Minibinder substitutions against a DUF3891 family protein from Flavobacteriaceae

Target sequence: MLINFIEKGLEVITHPAHGLLSGKIAQEIHPQFRYINWLETLIAIVEHDDEQLSPEKKNSISKIGMPLDFLRNTLPPEKALIHARAVFDKVFLKSSWAAMLLSYHLEFLYEDAAKESKEFKEFLDDMKQFRIVTSNLHQVELADMKSLYQIMVFSDRLSLVLCQNEVPELGRKLEINQSIEDEQFFISQQNDDSLNVEPWVFKRNNFELFIDTRIIAEIKFKDENEFTQQLMSAPLHLKKWRFSKPSQ

Starting binder: MFDIVLYEKGNEEYVSLYFKEEWYDKKSGKLVSIYVKVEKVKPEEFSPEELKKMIKKLKKLEKAALKKLLK

Every structure and binding effect described here was predicted by computation rather than measured.

Mutant 1. E13D/I55F changed the starting binder's E13, a second-strand residue salt-bridged to target K63, and I55, a helix residue resting on target I6 and E7. Predicted affinity fell sharply, and the pair was dropped. The binder could not be placed reliably on the target, so no contacts explained the loss.

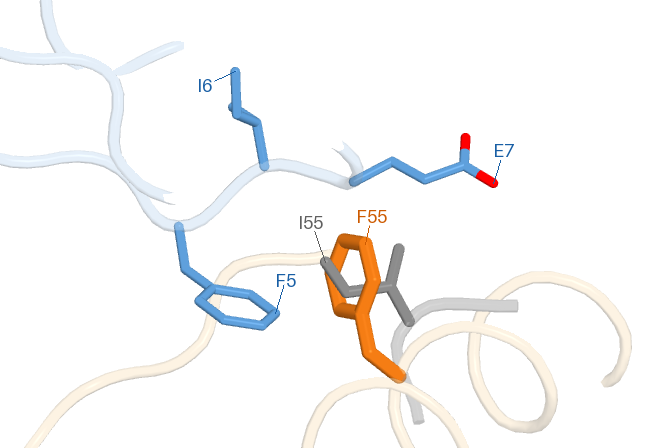
I55F near target F5, I6 and E7, with the old side chain gray, the new one orange and target residues blue. Only one of the repeated predictions is pictured each time, with dashes for its possible hydrogen bonds; some don't hold up in repeat predictions, and the text doesn't count them.

Mutant 2. K26Q/F46Y altered two loop residues. K26 lay near the like-charged target K173, while F46 touched target M66, I219 and K220 and hydrogen-bonded to K220 through its backbone. The pair was predicted to impair binding severely and was discarded. No dependable binding arrangement emerged, leaving the cause open.

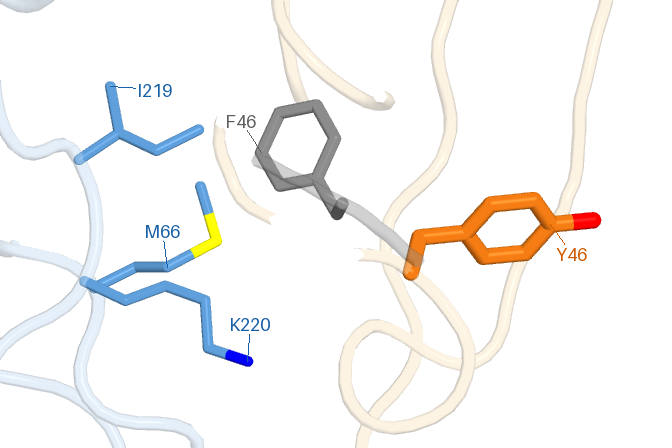
F46Y beside target M66, I219 and K220.

Mutant 3. L6I/P43I replaced a first-strand residue and a loop residue that both touched target I64; the P43 backbone also bonded to target K220. Predicted binding was about the same, so the starting design stayed. Both isoleucines kept these contacts, suggesting that this patch accepts nonpolar side chains of different shapes.

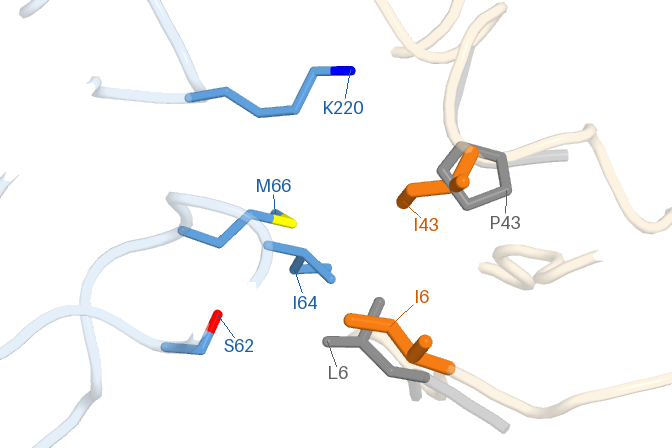
P43I and L6I with target S62, I64, M66 and K220.

Mutant 4. L31R/L51Y/K56R involved third-strand L31, which had no steady partner, helical L51, which lay against target F5, G9 and I219, and helical K56, which touched target E7. The mutant was predicted to bind more tightly and became the best design so far. R31 and R56 formed salt bridges with target E175 and E7, respectively. Y51 sat against target F5, I6 and I219 and hydrogen-bonded to the backbone of I6 and G9. The added polar bonds probably helped, though no single substitution could be credited.

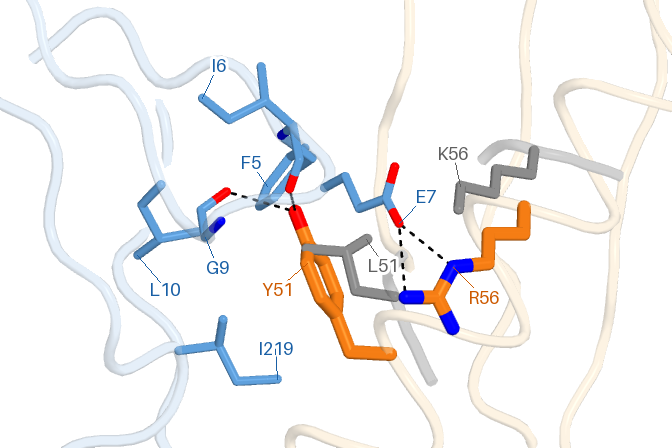
L51Y and K56R with target F5, I6, E7, G9 and I219.

Mutant 5. W23E/R31H exchanged the second-strand tryptophan lying on target R172 and the arginine paired with target E175. The predicted effect was strongly negative, and neither was kept. E23 gained a salt bridge to target R172, but binder L66 and L70 lost contact with that residue. H31 traded the salt bridge for packing and a hydrogen bond to the backbone of target E175. The new charge pair apparently could not offset the losses.

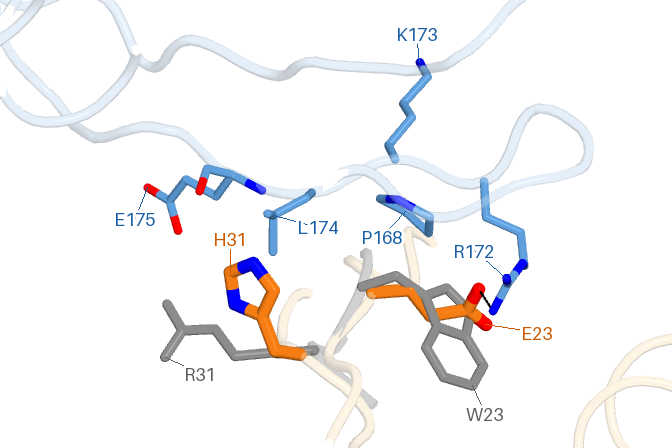
W23E and R31H near target P168, R172 and E175.

Mutant 6. In I4V/E21R/Y51F, first-strand I4 had touched target F5 and M66, second-strand E21 had touched target P168 and paired with R172, and Y51 had bonded to the backbone of target I6 and G9. The set was predicted to be very harmful and was rejected. V4 kept its partners, but F51 lacked the hydrogen-bonding hydroxyl, and R21 exchanged its predecessor's contacts for a bond to the backbone of target N165. Either loss could have mattered.

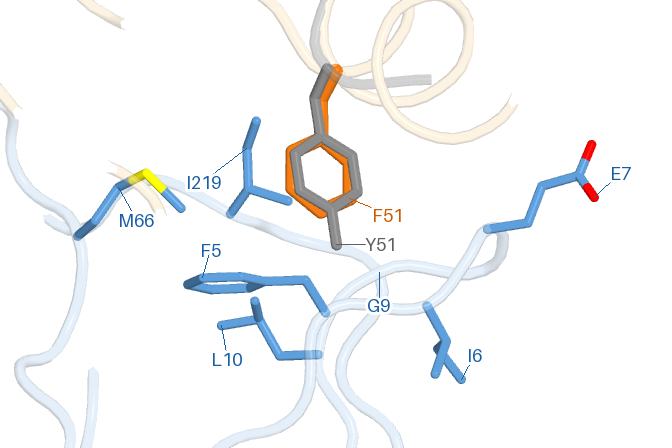
Y51F among target F5, I6, G9 and I219.

Mutant 7. F2V/I55F changed first-strand F2, which touched target F5, and I55, which now touched target F5 and E7. Predicted affinity rose, making this the best design so far. V2 still met target F5, F55 covered target I6 and E7, and binder I4 and L6 reached target L68, perhaps reflecting a closer fit. I55F had also been in mutant 1, so its effect may depend on the accompanying residues.

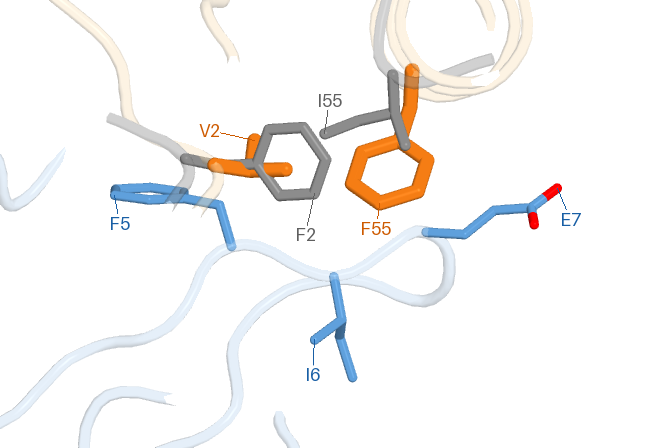
I55F and F2V with target F5, I6 and E7.

Mutant 8. F46N/K52R replaced F46, which lay on target M66 and I219 and bonded to K220, and helical K52, which only grazed target E7. The mutant was predicted to bind more weakly and was set aside. R52 made fuller contact with target E7, but N46 scarcely reached target I219 and K220. A small polar side chain probably covered this hydrophobic patch poorly.

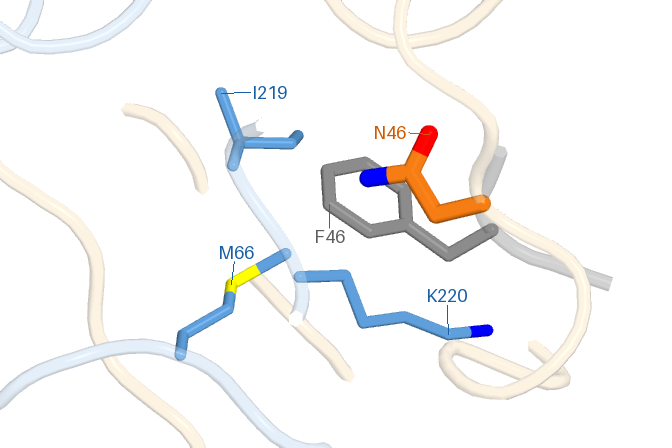
F46N beside target M66, I219 and K220.

Mutant 9. E8K/F46Q/L66G altered first-strand E8, by now without a stable contact, F46 on target M66, I219 and K220, and helical L66 on target R172. Predicted affinity dropped steeply, and none was retained. K8 found no partner, and Q46 merely brushed target I219. G66 made a backbone hydrogen bond to target R172, but packing there by binder positions 66 and 70 disappeared. Lost nonpolar contact was a likely cause, and glycine may also have loosened the helix.

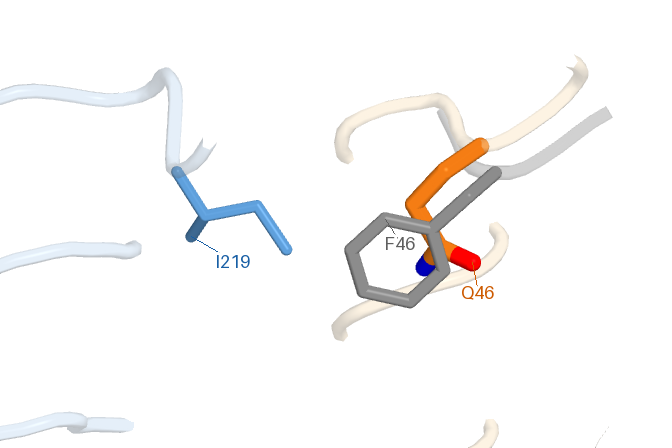
F46Q near target I219, with the old binder superimposed on the new pose.

Mutant 10. E13V/F46I/Y51V replaced the partner of target K63, the ring on target M66 and I219, and the tyrosine contacting target I6, E7, G9 and I219. It was predicted to impair binding greatly and was dropped. V13 lost the salt bridge, I46 held only target K220, and V51 touched only target I219. With three sites diminished together, their shares of the loss could not be separated.

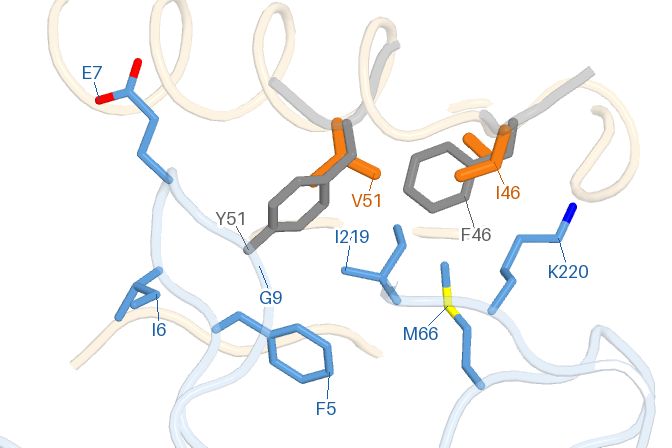
F46I and Y51V with target I6, G9, M66, I219 and K220.

Mutant 11. E22I/K42L changed second-strand E22, in marginal contact with target P168 and L174, and loop residue K42, which had no regular partner. The pair was predicted to be harmless but offered no clear gain and was not adopted. I22 remained peripheral, while L42 picked up target I64, a contact that apparently added little.

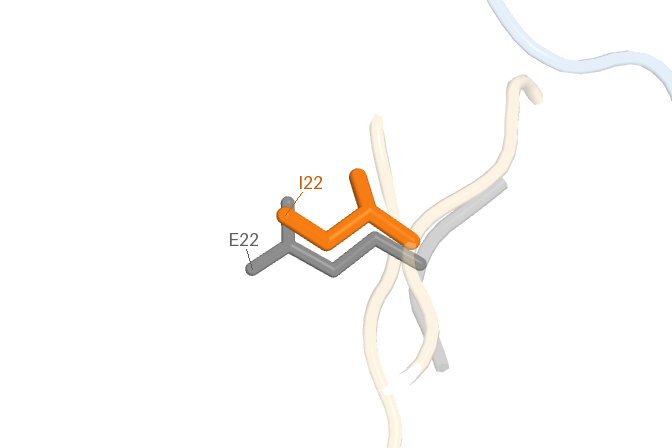
E22I, with no target residue near enough to draw.

Mutant 12. D3Y/I4L/E13D affected three strand residues: D3, salt-bridged to target R72; I4, against target F5, M66 and L68; and E13, paired with target K63. The predicted effect was roughly neutral, leaving the best design so far unchanged. Y3 lost the salt bridge and only skimmed target F5, L4 retained target F5 and M66, and D13 still paired with target K63. The bridge to target R72 thus seemed dispensable, and E13D, also part of mutant 1, was tolerated here.

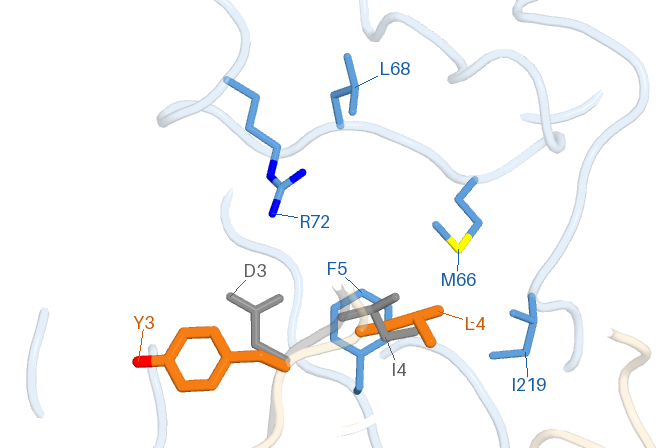
I4L and D3Y with target F5, M66, L68 and R72.

Mutant 13. V2W/E13L replaced the valine on target F5 and the glutamate paired with target K63. The predicted effect was negative, and both were discarded. W2 hardly met target F5 despite its size, and L13 had no lasting contact. The missing salt bridge, a poorly fitting tryptophan or both may have been responsible.

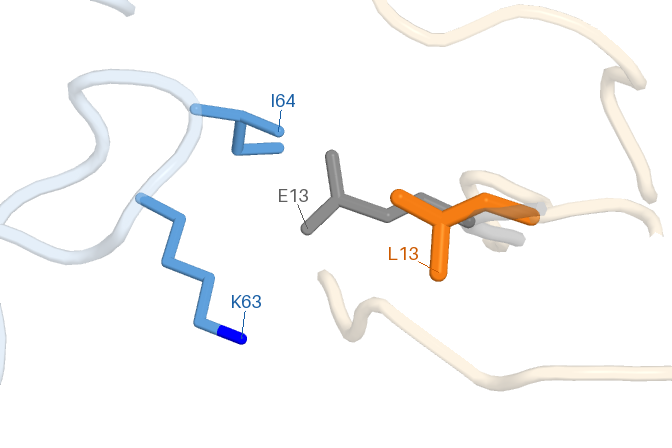
E13L beside target K63 and I64.

Mutant 14. P48L/K52Q changed two helix residues in only glancing contact, P48 with target I219 and K52 with target E7. The pair was predicted to improve binding and was carried forward. L48 spread across target A217, E218 and I219, while Q52 hydrogen-bonded to the backbone of target E7. Either firmer contact could explain the gain.

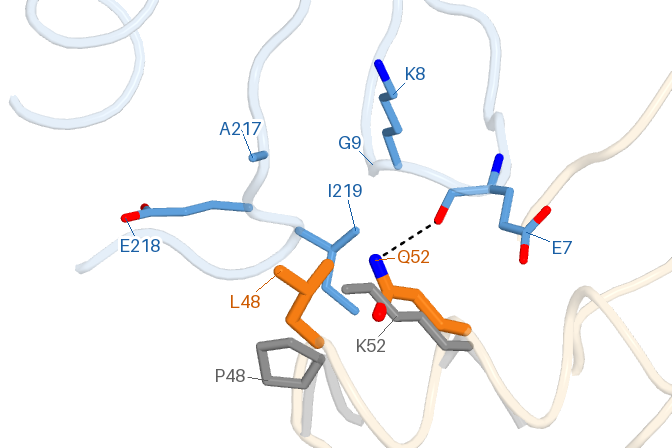
P48L and K52Q with target E7, A217, E218 and I219.

Mutant 15. E22K/Y24I altered E22, which grazed target L174, and second-strand Y24, which touched target K173 and F186 and shared a backbone hydrogen bond with K173. Predicted affinity was essentially unchanged, and the pair was not kept. K22 stayed peripheral, while I24 preserved the bond and touched target E175 and F186. A bond between backbones needs no particular side chain, which may explain the tolerance.

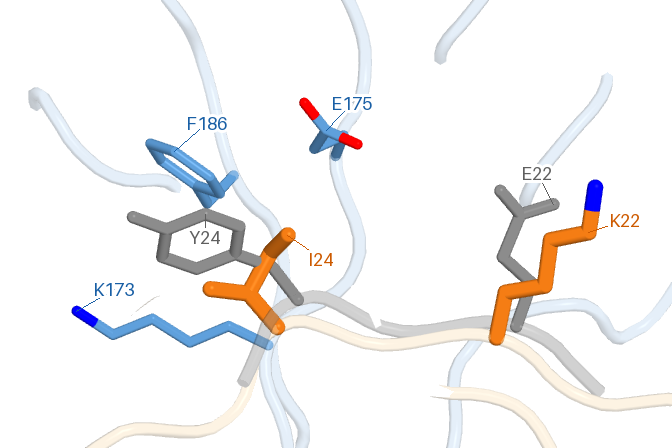
Y24I and E22K near target K173, E175 and F186.

The best design overall was mutant 14, carrying F2V/L31R/P48L/L51Y/K52Q/I55F/K56R. Its interface was modelled with confidence, and it was predicted to bind far more tightly than the starting binder.

Final sequence: MVDIVLYEKGNEEYVSLYFKEEWYDKKSGKRVSIYVKVEKVKPEEFSLEEYQKMFRKLKKLEKAALKKLLK

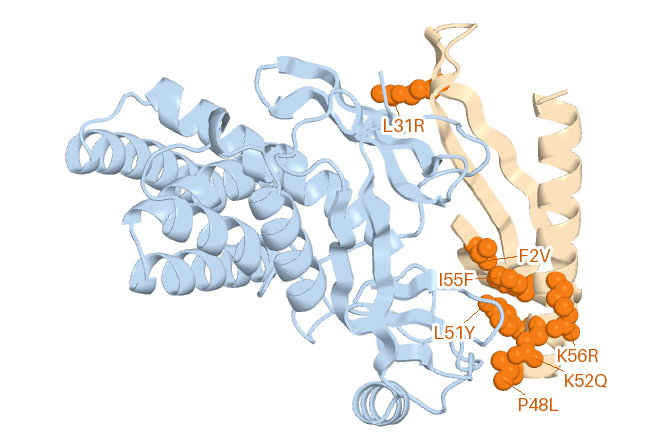
The final complex, with the target pale blue, the binder pale orange and side chains that differ from the start as orange spheres.

The predictions favored hydrophobic cover over target F5, I6, M66 and A217 to I219, supplied by aliphatic residues at binder positions 2, 4 and 48 and by the rings of F46, Y51 and F55. They also favored designs whose Y51 and Q52 hydrogen-bonded to the target backbone. Around these, the preferred charges were complementary: acids at binder 13 and 21 for target K63 and R172, and arginines at binder 31 and 56 for target E175 and E7. Binder W23, L66 and L70 provided bulky packing around target R172, and the backbone at binder 24 paired with target K173.

Changes to avoid, by the same predictions, were replacing binder F46 or Y51, making position 13 nonpolar, reversing the charge at 21 and stripping the packing around target R172. Every mutant combined substitutions, so each of these single-position preferences remains an inference.